Q: How can a small helical binder grip cellular retinoic acid-binding protein 1 at a site that mixes greasy side chains with polar backbone groups?

The target: MVDQFIGTWKMTSSENFDEYMKAIGVGFATRQMGNMAKPNLLFSVDDGVISMKSQTAFKTVEIKFKLNEQFDETTADDRKTKTLITFENGKLVQKQMWDGKTTTLEREIQDGKLIAKCIMDDVVAVRTYEKEA

The starting minibinder: NPHYELLELLFEEARENPDDEDFQDDFRGVFPLLKKRGNRLYERYSGSEEDEEMRDLALRFRRLIERVDEYFRSR

A model of the two together, with the target as the first chain:
Amino acid sequence: MVDQFIGTWKMTSSENFDEYMKAIGVGFATRQMGNMAKPNLLFSVDDGVISMKSQTAFKTVEIKFKLNEQFDETTADDRKTKTLITFENGKLVQKQMWDGKTTTLEREIQDGKLIAKCIMDDVVAVRTYEKEA
Amino acid sequence: NPHYELLELLFEEARENPDDEDFQDDFRGVFPLLKKRGNRLYERYSGSEEDEEMRDLALRFRRLIERVDEYFRSR
Repeated sequence: MVDQFIGTWKMTSSENFDEYMKAIGVGFATRQMGNMAKPNLLFSVDDGVISMKSQTAFKTVEIKFKLNEQFDETTADDRKTKTLITFENGKLVQKQMWDGKTTTLEREIQDGKLIAKCIMDDVVAVRTYEKEA
Repeated sequence: NPHYELLELLFEEARENPDDEDFQDDFRGVFPLLKKRGNRLYERYSGSEEDEEMRDLALRFRRLIERVDEYFRSR
């Protein structure tokens, strides 16, 4: 169930994220902003609607969605995507589709930490978050 | 300050790579966000007697913004 994600999460590590940003087409200047960002993730659920908010010194981005229902998303790097989020095998799986491309972000809880994998083709970035509340 | 640090990094990169038009365009797109934050800091702290560190940052940030504005105008 998605209840395990509810709360506030602080990023504690990030691996290979610059390569992921390159793979999805983010330019150098914007990637430096992404590399310096230290997001907090805020998850909540209200009446079956999931809210996922990412807060950094540079930007705050929020999406609201229901599982298994495609929606339009504007990403932190300004892509306009068709996005589908599902819950599969204990993972929250977000697929973003734009310009004939697809990227997948998988989130799961391991040992009380939120592990986010960002996948584009054969490029995988891993970002780890610890719960604050 | 992460906004100031990012602007410094990007401006140095821009001057080292004047012919990389993809970078110049990307930097030009990012700059307004950084300029807005620097101007906000200046408004809040430029006259501060209580927080000398933030005043000095605000003044340096404003000067850096002015240099970057001139850089883009001179291109």

A: It has to cover the nonpolar surface while replacing the hydrogen bonds that buried polar groups lose with water. Every structure and binding effect here is computed, not measured.

Q: The first step mutates the binder with P2Y, E13I and V30Y. In helix 1, Pro2 grazes target Met36, Ala57 and Phe58, and Glu13 rests on target Phe28; in helix 2, Val30 meets target Ala29. Which way does binding move?

A: Sharply downward, in the prediction, so the start remains the running best. No reliable pose emerges, and no single mutation can be blamed.

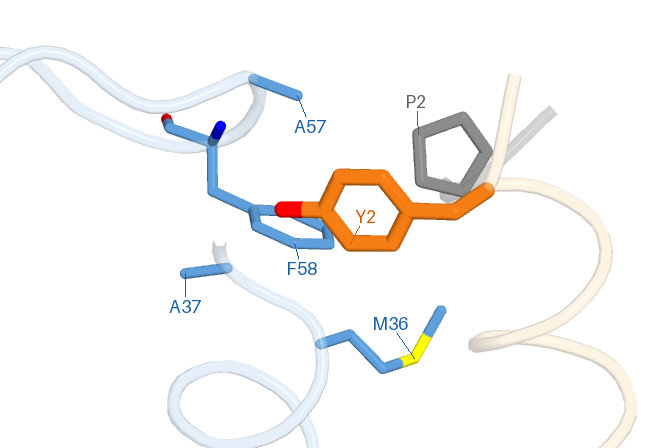
P2Y overlaid on the earlier pose near target Met36, Ala57 and Phe58, with the old side chain gray, the new orange and target residues blue. These views use one predicted model apiece and draw its polar contacts as dashes; the discussion ignores those that don't recur across predictions.

Q: Are E13L and D26Y likely to hurt? Glu13 touches target Phe28, while Asp26, in helix 2, hydrogen-bonds to the target's Phe28, Ala29 and Thr30 backbone and its Thr30 side chain.

A: Yes, predicted binding falls greatly, with no dependable pose. Aspartate suits the exposed backbone amides at a helix's start, and tyrosine probably cannot cap them, though E13L may contribute.

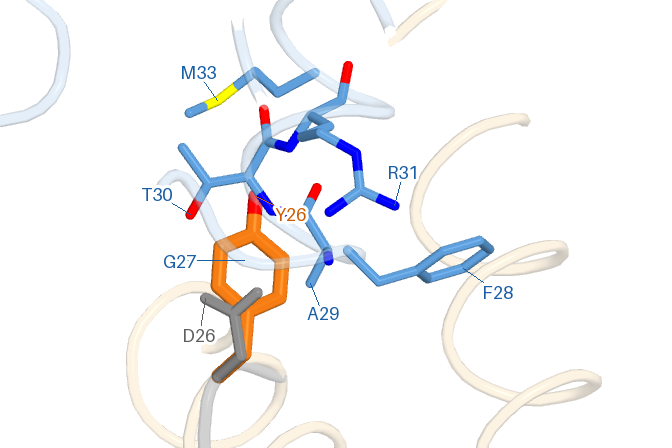
D26Y overlaid on the earlier pose near target Gly27, Phe28, Ala29 and Thr30.

Q: The binder's Leu33, in helix 2, lies against target Lys59. Following L33Q, how does it compare with the running best?

A: It is predicted to bind worse. Gln33 touches target Met33 instead, and binder Val30 shifts from target Ala29 to Met33. A polar amide probably suits these greasy surroundings poorly.

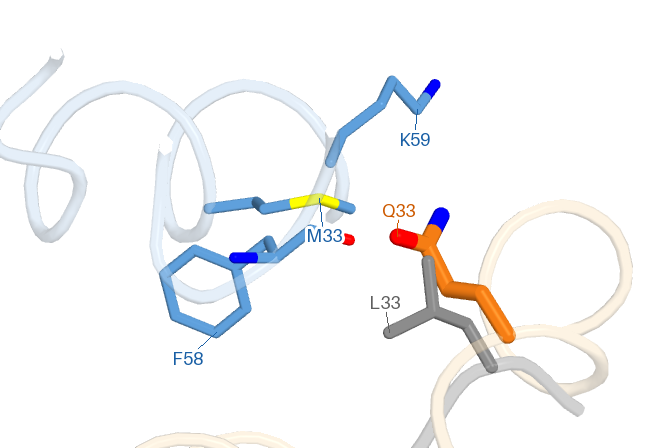
L33Q beside target Met33, Phe58 and Lys59.

Q: L33I changes that same leucine, alongside L41M at a helix 2 position with no steady target contact. Does this variant retain, exceed or fall short of the running best's binding?

A: It exceeds it in the model, and both mutations are kept. Ile33 nestles against target Met33 and Phe58, and binder Val30 gains target Thr30. The branched hydrocarbon plausibly fits this patch better, although its effect is not separated from that of Met41, which still makes no contact.

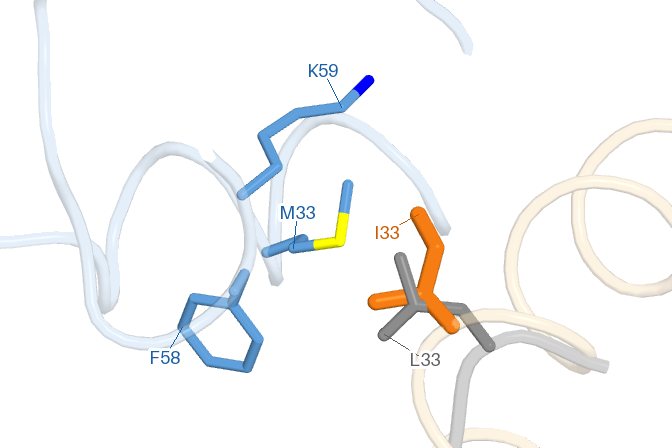
L33I beside target Met33, Phe58 and Lys59.

Q: In helix 2, Phe23 touches target Phe28, Asp26 caps the target helix, and Val30 meets target Ala29 and Thr30. True or false: F23H, D26T and V30G together cost binding.

A: True; the predicted loss is large, leaving no trustworthy pose. Losing the carboxylate, reducing nonpolar packing and loosening a helix with glycine could each matter.

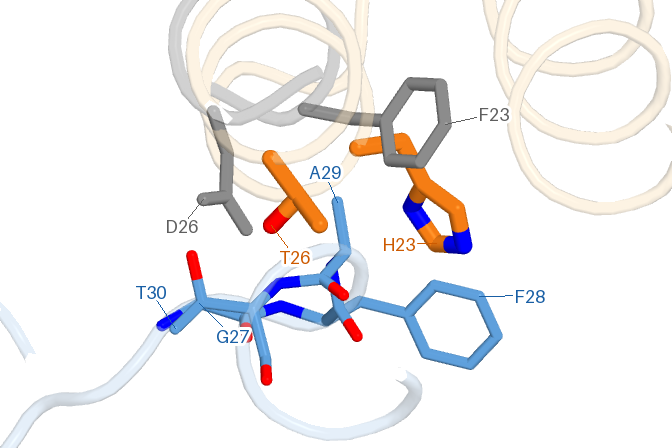
D26T and F23H overlaid on the earlier pose near target Gly27 through Thr30.

Q: Pro2 skims target Met36 and Phe58, while Leu6, in helix 1, sits among target Gln32, Met33, Met36 and Phe58. Should P2M with L6H enhance or reduce affinity?

A: It is expected to reduce it greatly. Both new residues touch only target Met36, and binder His3 loses target Ala57. Polar histidine probably fills leucine's hydrophobic niche badly, though P2M is not excluded.

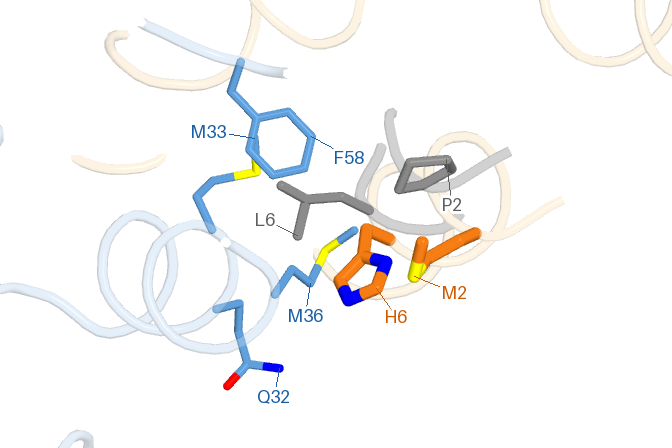
L6H and P2M beside target Gln32, Met33, Met36 and Phe58.

Q: Glu49 lies in a binder loop without steady target contact. In which direction does E49T push binding?

A: Nowhere; predicted binding stays about level, and the running best stands. Threonine makes no lasting contact either.

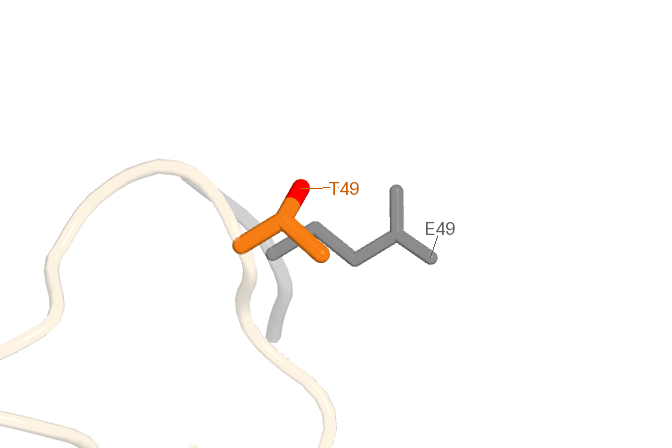
E49T, with no target residue close enough to draw.

Q: Binder Arg37, in helix 2, also lacks a steady target partner. Is R37A likely to hurt?

A: No, the modelled interaction is about the same, and arginine stays. Alanine gains no contact, and there is apparently little to lose in this design.

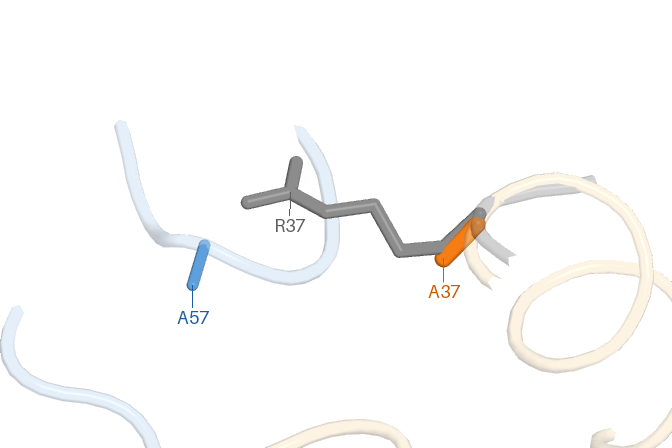
R37A near target Ala57.

Q: His3, in helix 1, touches target Ala57 and Phe58 and hydrogen-bonds to the Ala57 backbone. Glu52, in helix 3, has no steady contact. Following H3V and E52L, how does the binder compare?

A: It is predicted to bind better and becomes the running best. Val3 keeps the packing without the hydrogen bond, Leu52 stays off the target, and binder Arg37 now bonds to the backbone of target Ala57 and Phe58. The smaller valine may let arginine approach, but neither mutation is tested alone.

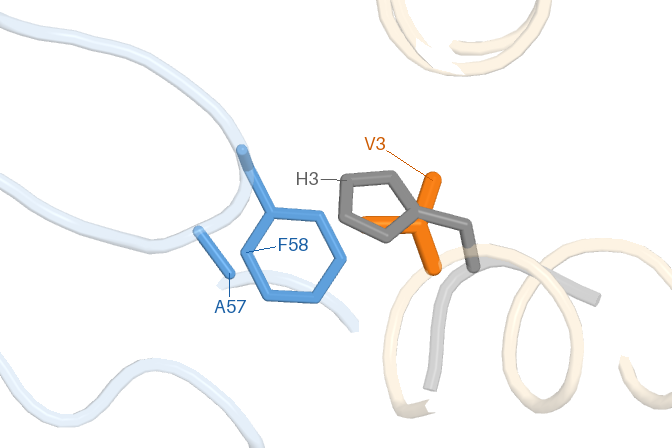
H3V beside target Ala57 and Phe58.

Q: R40E reverses a charge in helix 2, where Arg40 has no steady target contact. Does it retain, exceed or fall short of the running best's binding?

A: It exceeds it in the prediction and is carried forward. Glu40 makes no steady contact either, so contacts don't explain the gain.

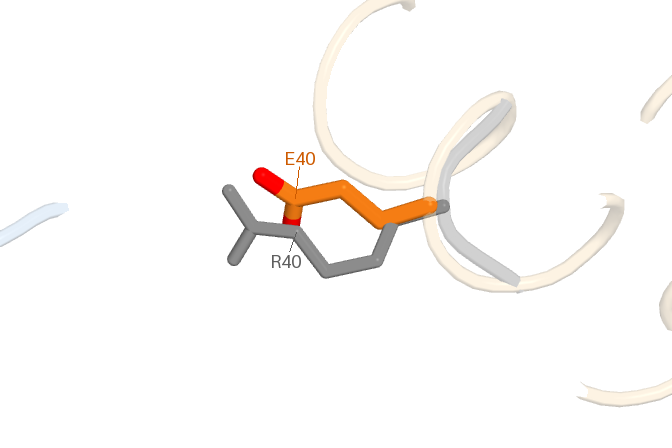
R40E, with no target residue near enough to show.

Q: Phe23 rests on target Phe28 and Ala29, and binder Phe27, a turn along, brushes Ala29. True or false: F23L with F27Y costs binding.

A: True, computed binding drops. Leu23 keeps only target Phe28, while Tyr27 still just brushes Ala29. Leucine may cover less surface than the ring, or the added hydroxyl may be unwelcome.

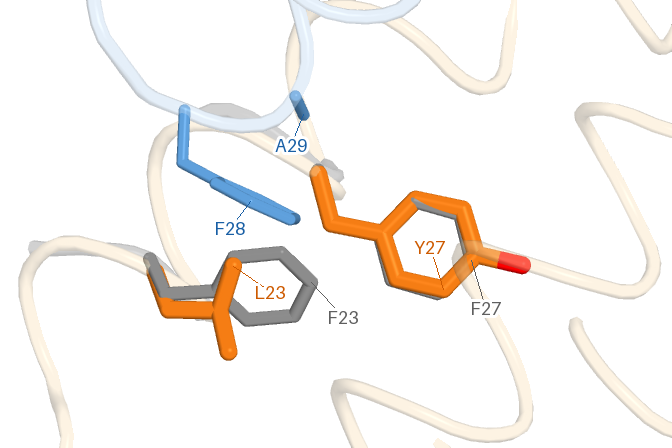
F23L and F27Y beside target Phe28 and Ala29.

Q: Leu6 occupies its niche, and Arg37 bonds to the target's Phe58 backbone. Is L6Q with R37K affinity-enhancing or affinity-reducing?

A: It is expected to be strongly reducing. Gln6 holds only target Met36, and Lys37 loses the hydrogen bond. The resemblance to His6 suggests that polarity at position 6 is costly, though lysine may share the blame.

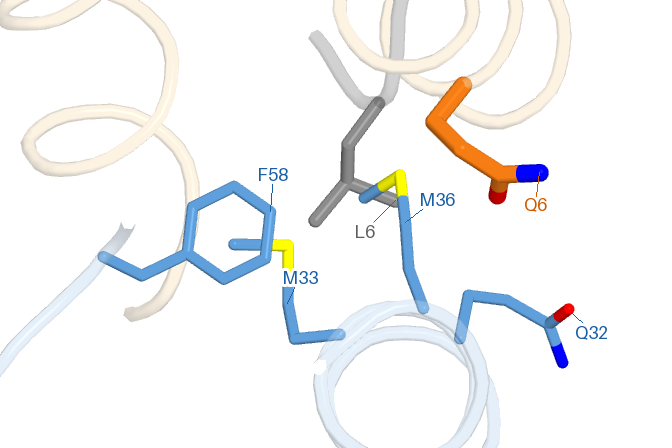
L6Q beside target Gln32, Met33, Met36 and Phe58.

Q: Val3 meets target Ala57 and Phe58, Leu6 fills the neighbouring niche, and Asp26 supplies the cap. Which way do V3T, L6M and D26N push binding?

A: Far downward in the model, without a credible pose. Asparagine has roughly aspartate's shape but no charge, which could weaken the cap; the accompanying mutations leave that uncertain.

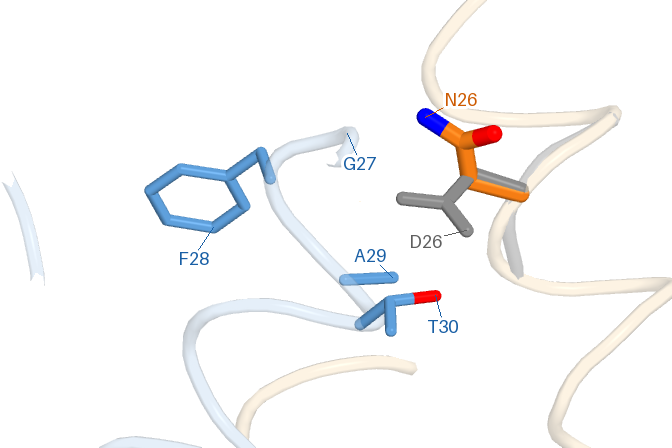
D26N overlaid on the earlier pose near target Gly27 through Thr30.

Q: Leu9, in helix 1, grazes target Gln32. Is L9M, together with D26S at the cap, likely to hurt?

A: Yes, severely, by prediction. Met9 has no steady contact. Ser26 bonds to the backbone of target Phe28 and Ala29 but loses Thr30, suggesting that a short, neutral side chain makes an incomplete cap.

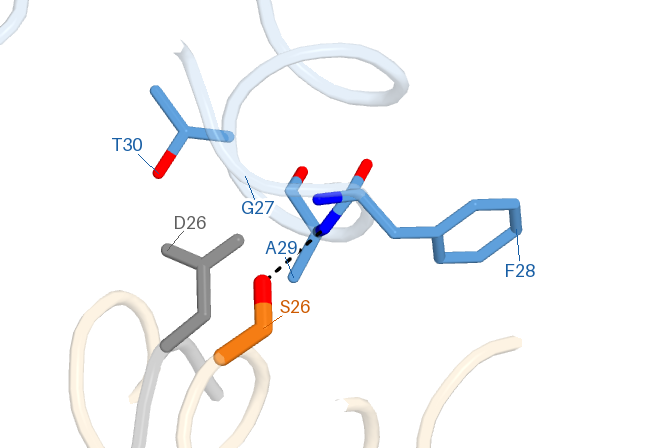
D26S beside target Gly27 through Thr30.

Q: Binder Gln24 and Pro32, in helix 2, and loop residue Glu49 all lack steady target contacts. Following Q24L, P32R and E49T, how does binding compare?

A: It is predicted to be better, and all three are kept. None engages the target, though binder Leu10 gains target Gln32. Replacing proline may steady the helix, but that is inference. E49T alone changes little in the earlier step, which points toward the other two.

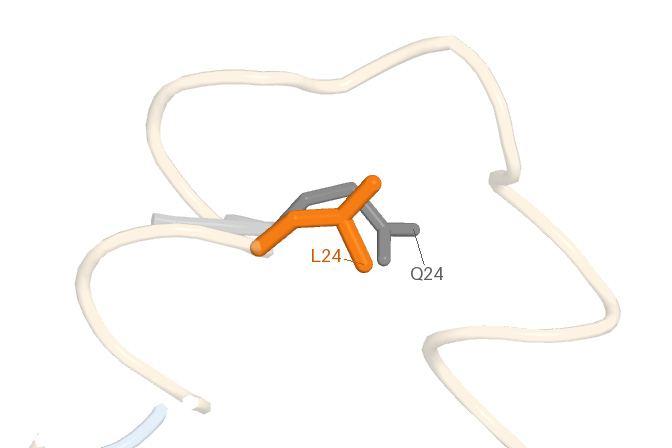
Q24L, with no target residue within drawing range.

Q: Leu6 still touches target Gln32, Met33, Met36 and Phe58. Does L6F retain, exceed or fall short of the running best's binding?

A: It falls far short in the prediction. Phe6 keeps the same partners, but binder Leu10 loses target Gln32 and binder Glu13 loses target Phe28. The bulkier ring may lever helix 1 away.

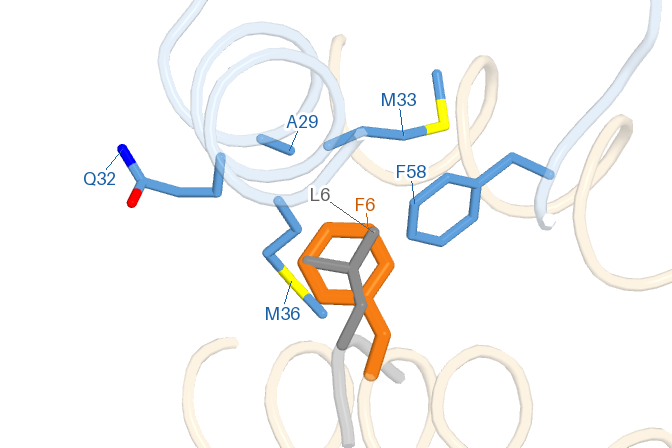
L6F beside target Gln32, Met33, Met36 and Phe58.

Q: Which design is best overall?

A: The one carrying H3V, Q24L, P32R, L33I, R40E, L41M, E49T and E52L. It is predicted to bind far better than the start, with a confidently modelled interface.

Its sequence: NPVYELLELLFEEARENPDDEDFLDDFRGVFRILKKRGNEMYERYSGSTEDLEMRDLALRFRRLIERVDEYFRSR

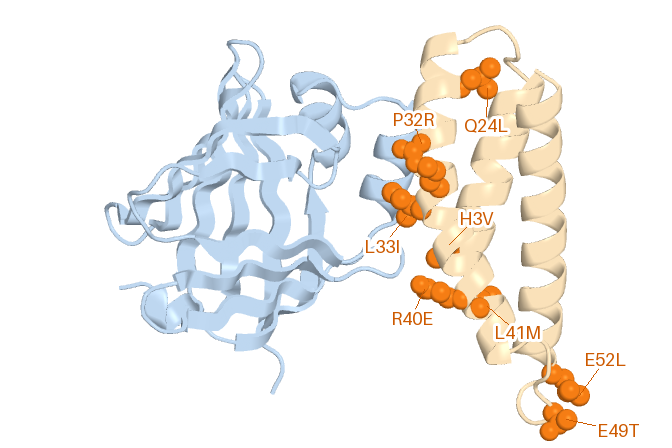
The final complex, with the target pale blue, the binder pale orange and side chains changed from the start as orange spheres.

Q: What does this target want from a binder?

A: The predictions favor Asp26 to cap the target helix at Phe28 through Thr30, and a medium-sized hydrophobe, Leu6, among target Met33, Met36 and Phe58. Around these, they favor Phe23 against target Phe28, compact nonpolar side chains at binder positions 3, 10, 30 and 33, and Arg37 reaching the target's Phe58 backbone.

They argue against an aromatic ring at binder position 6 and glutamine at 33. Polar residues at 6 and replacements for Asp26 also look best avoided, although that evidence comes only from combined mutations.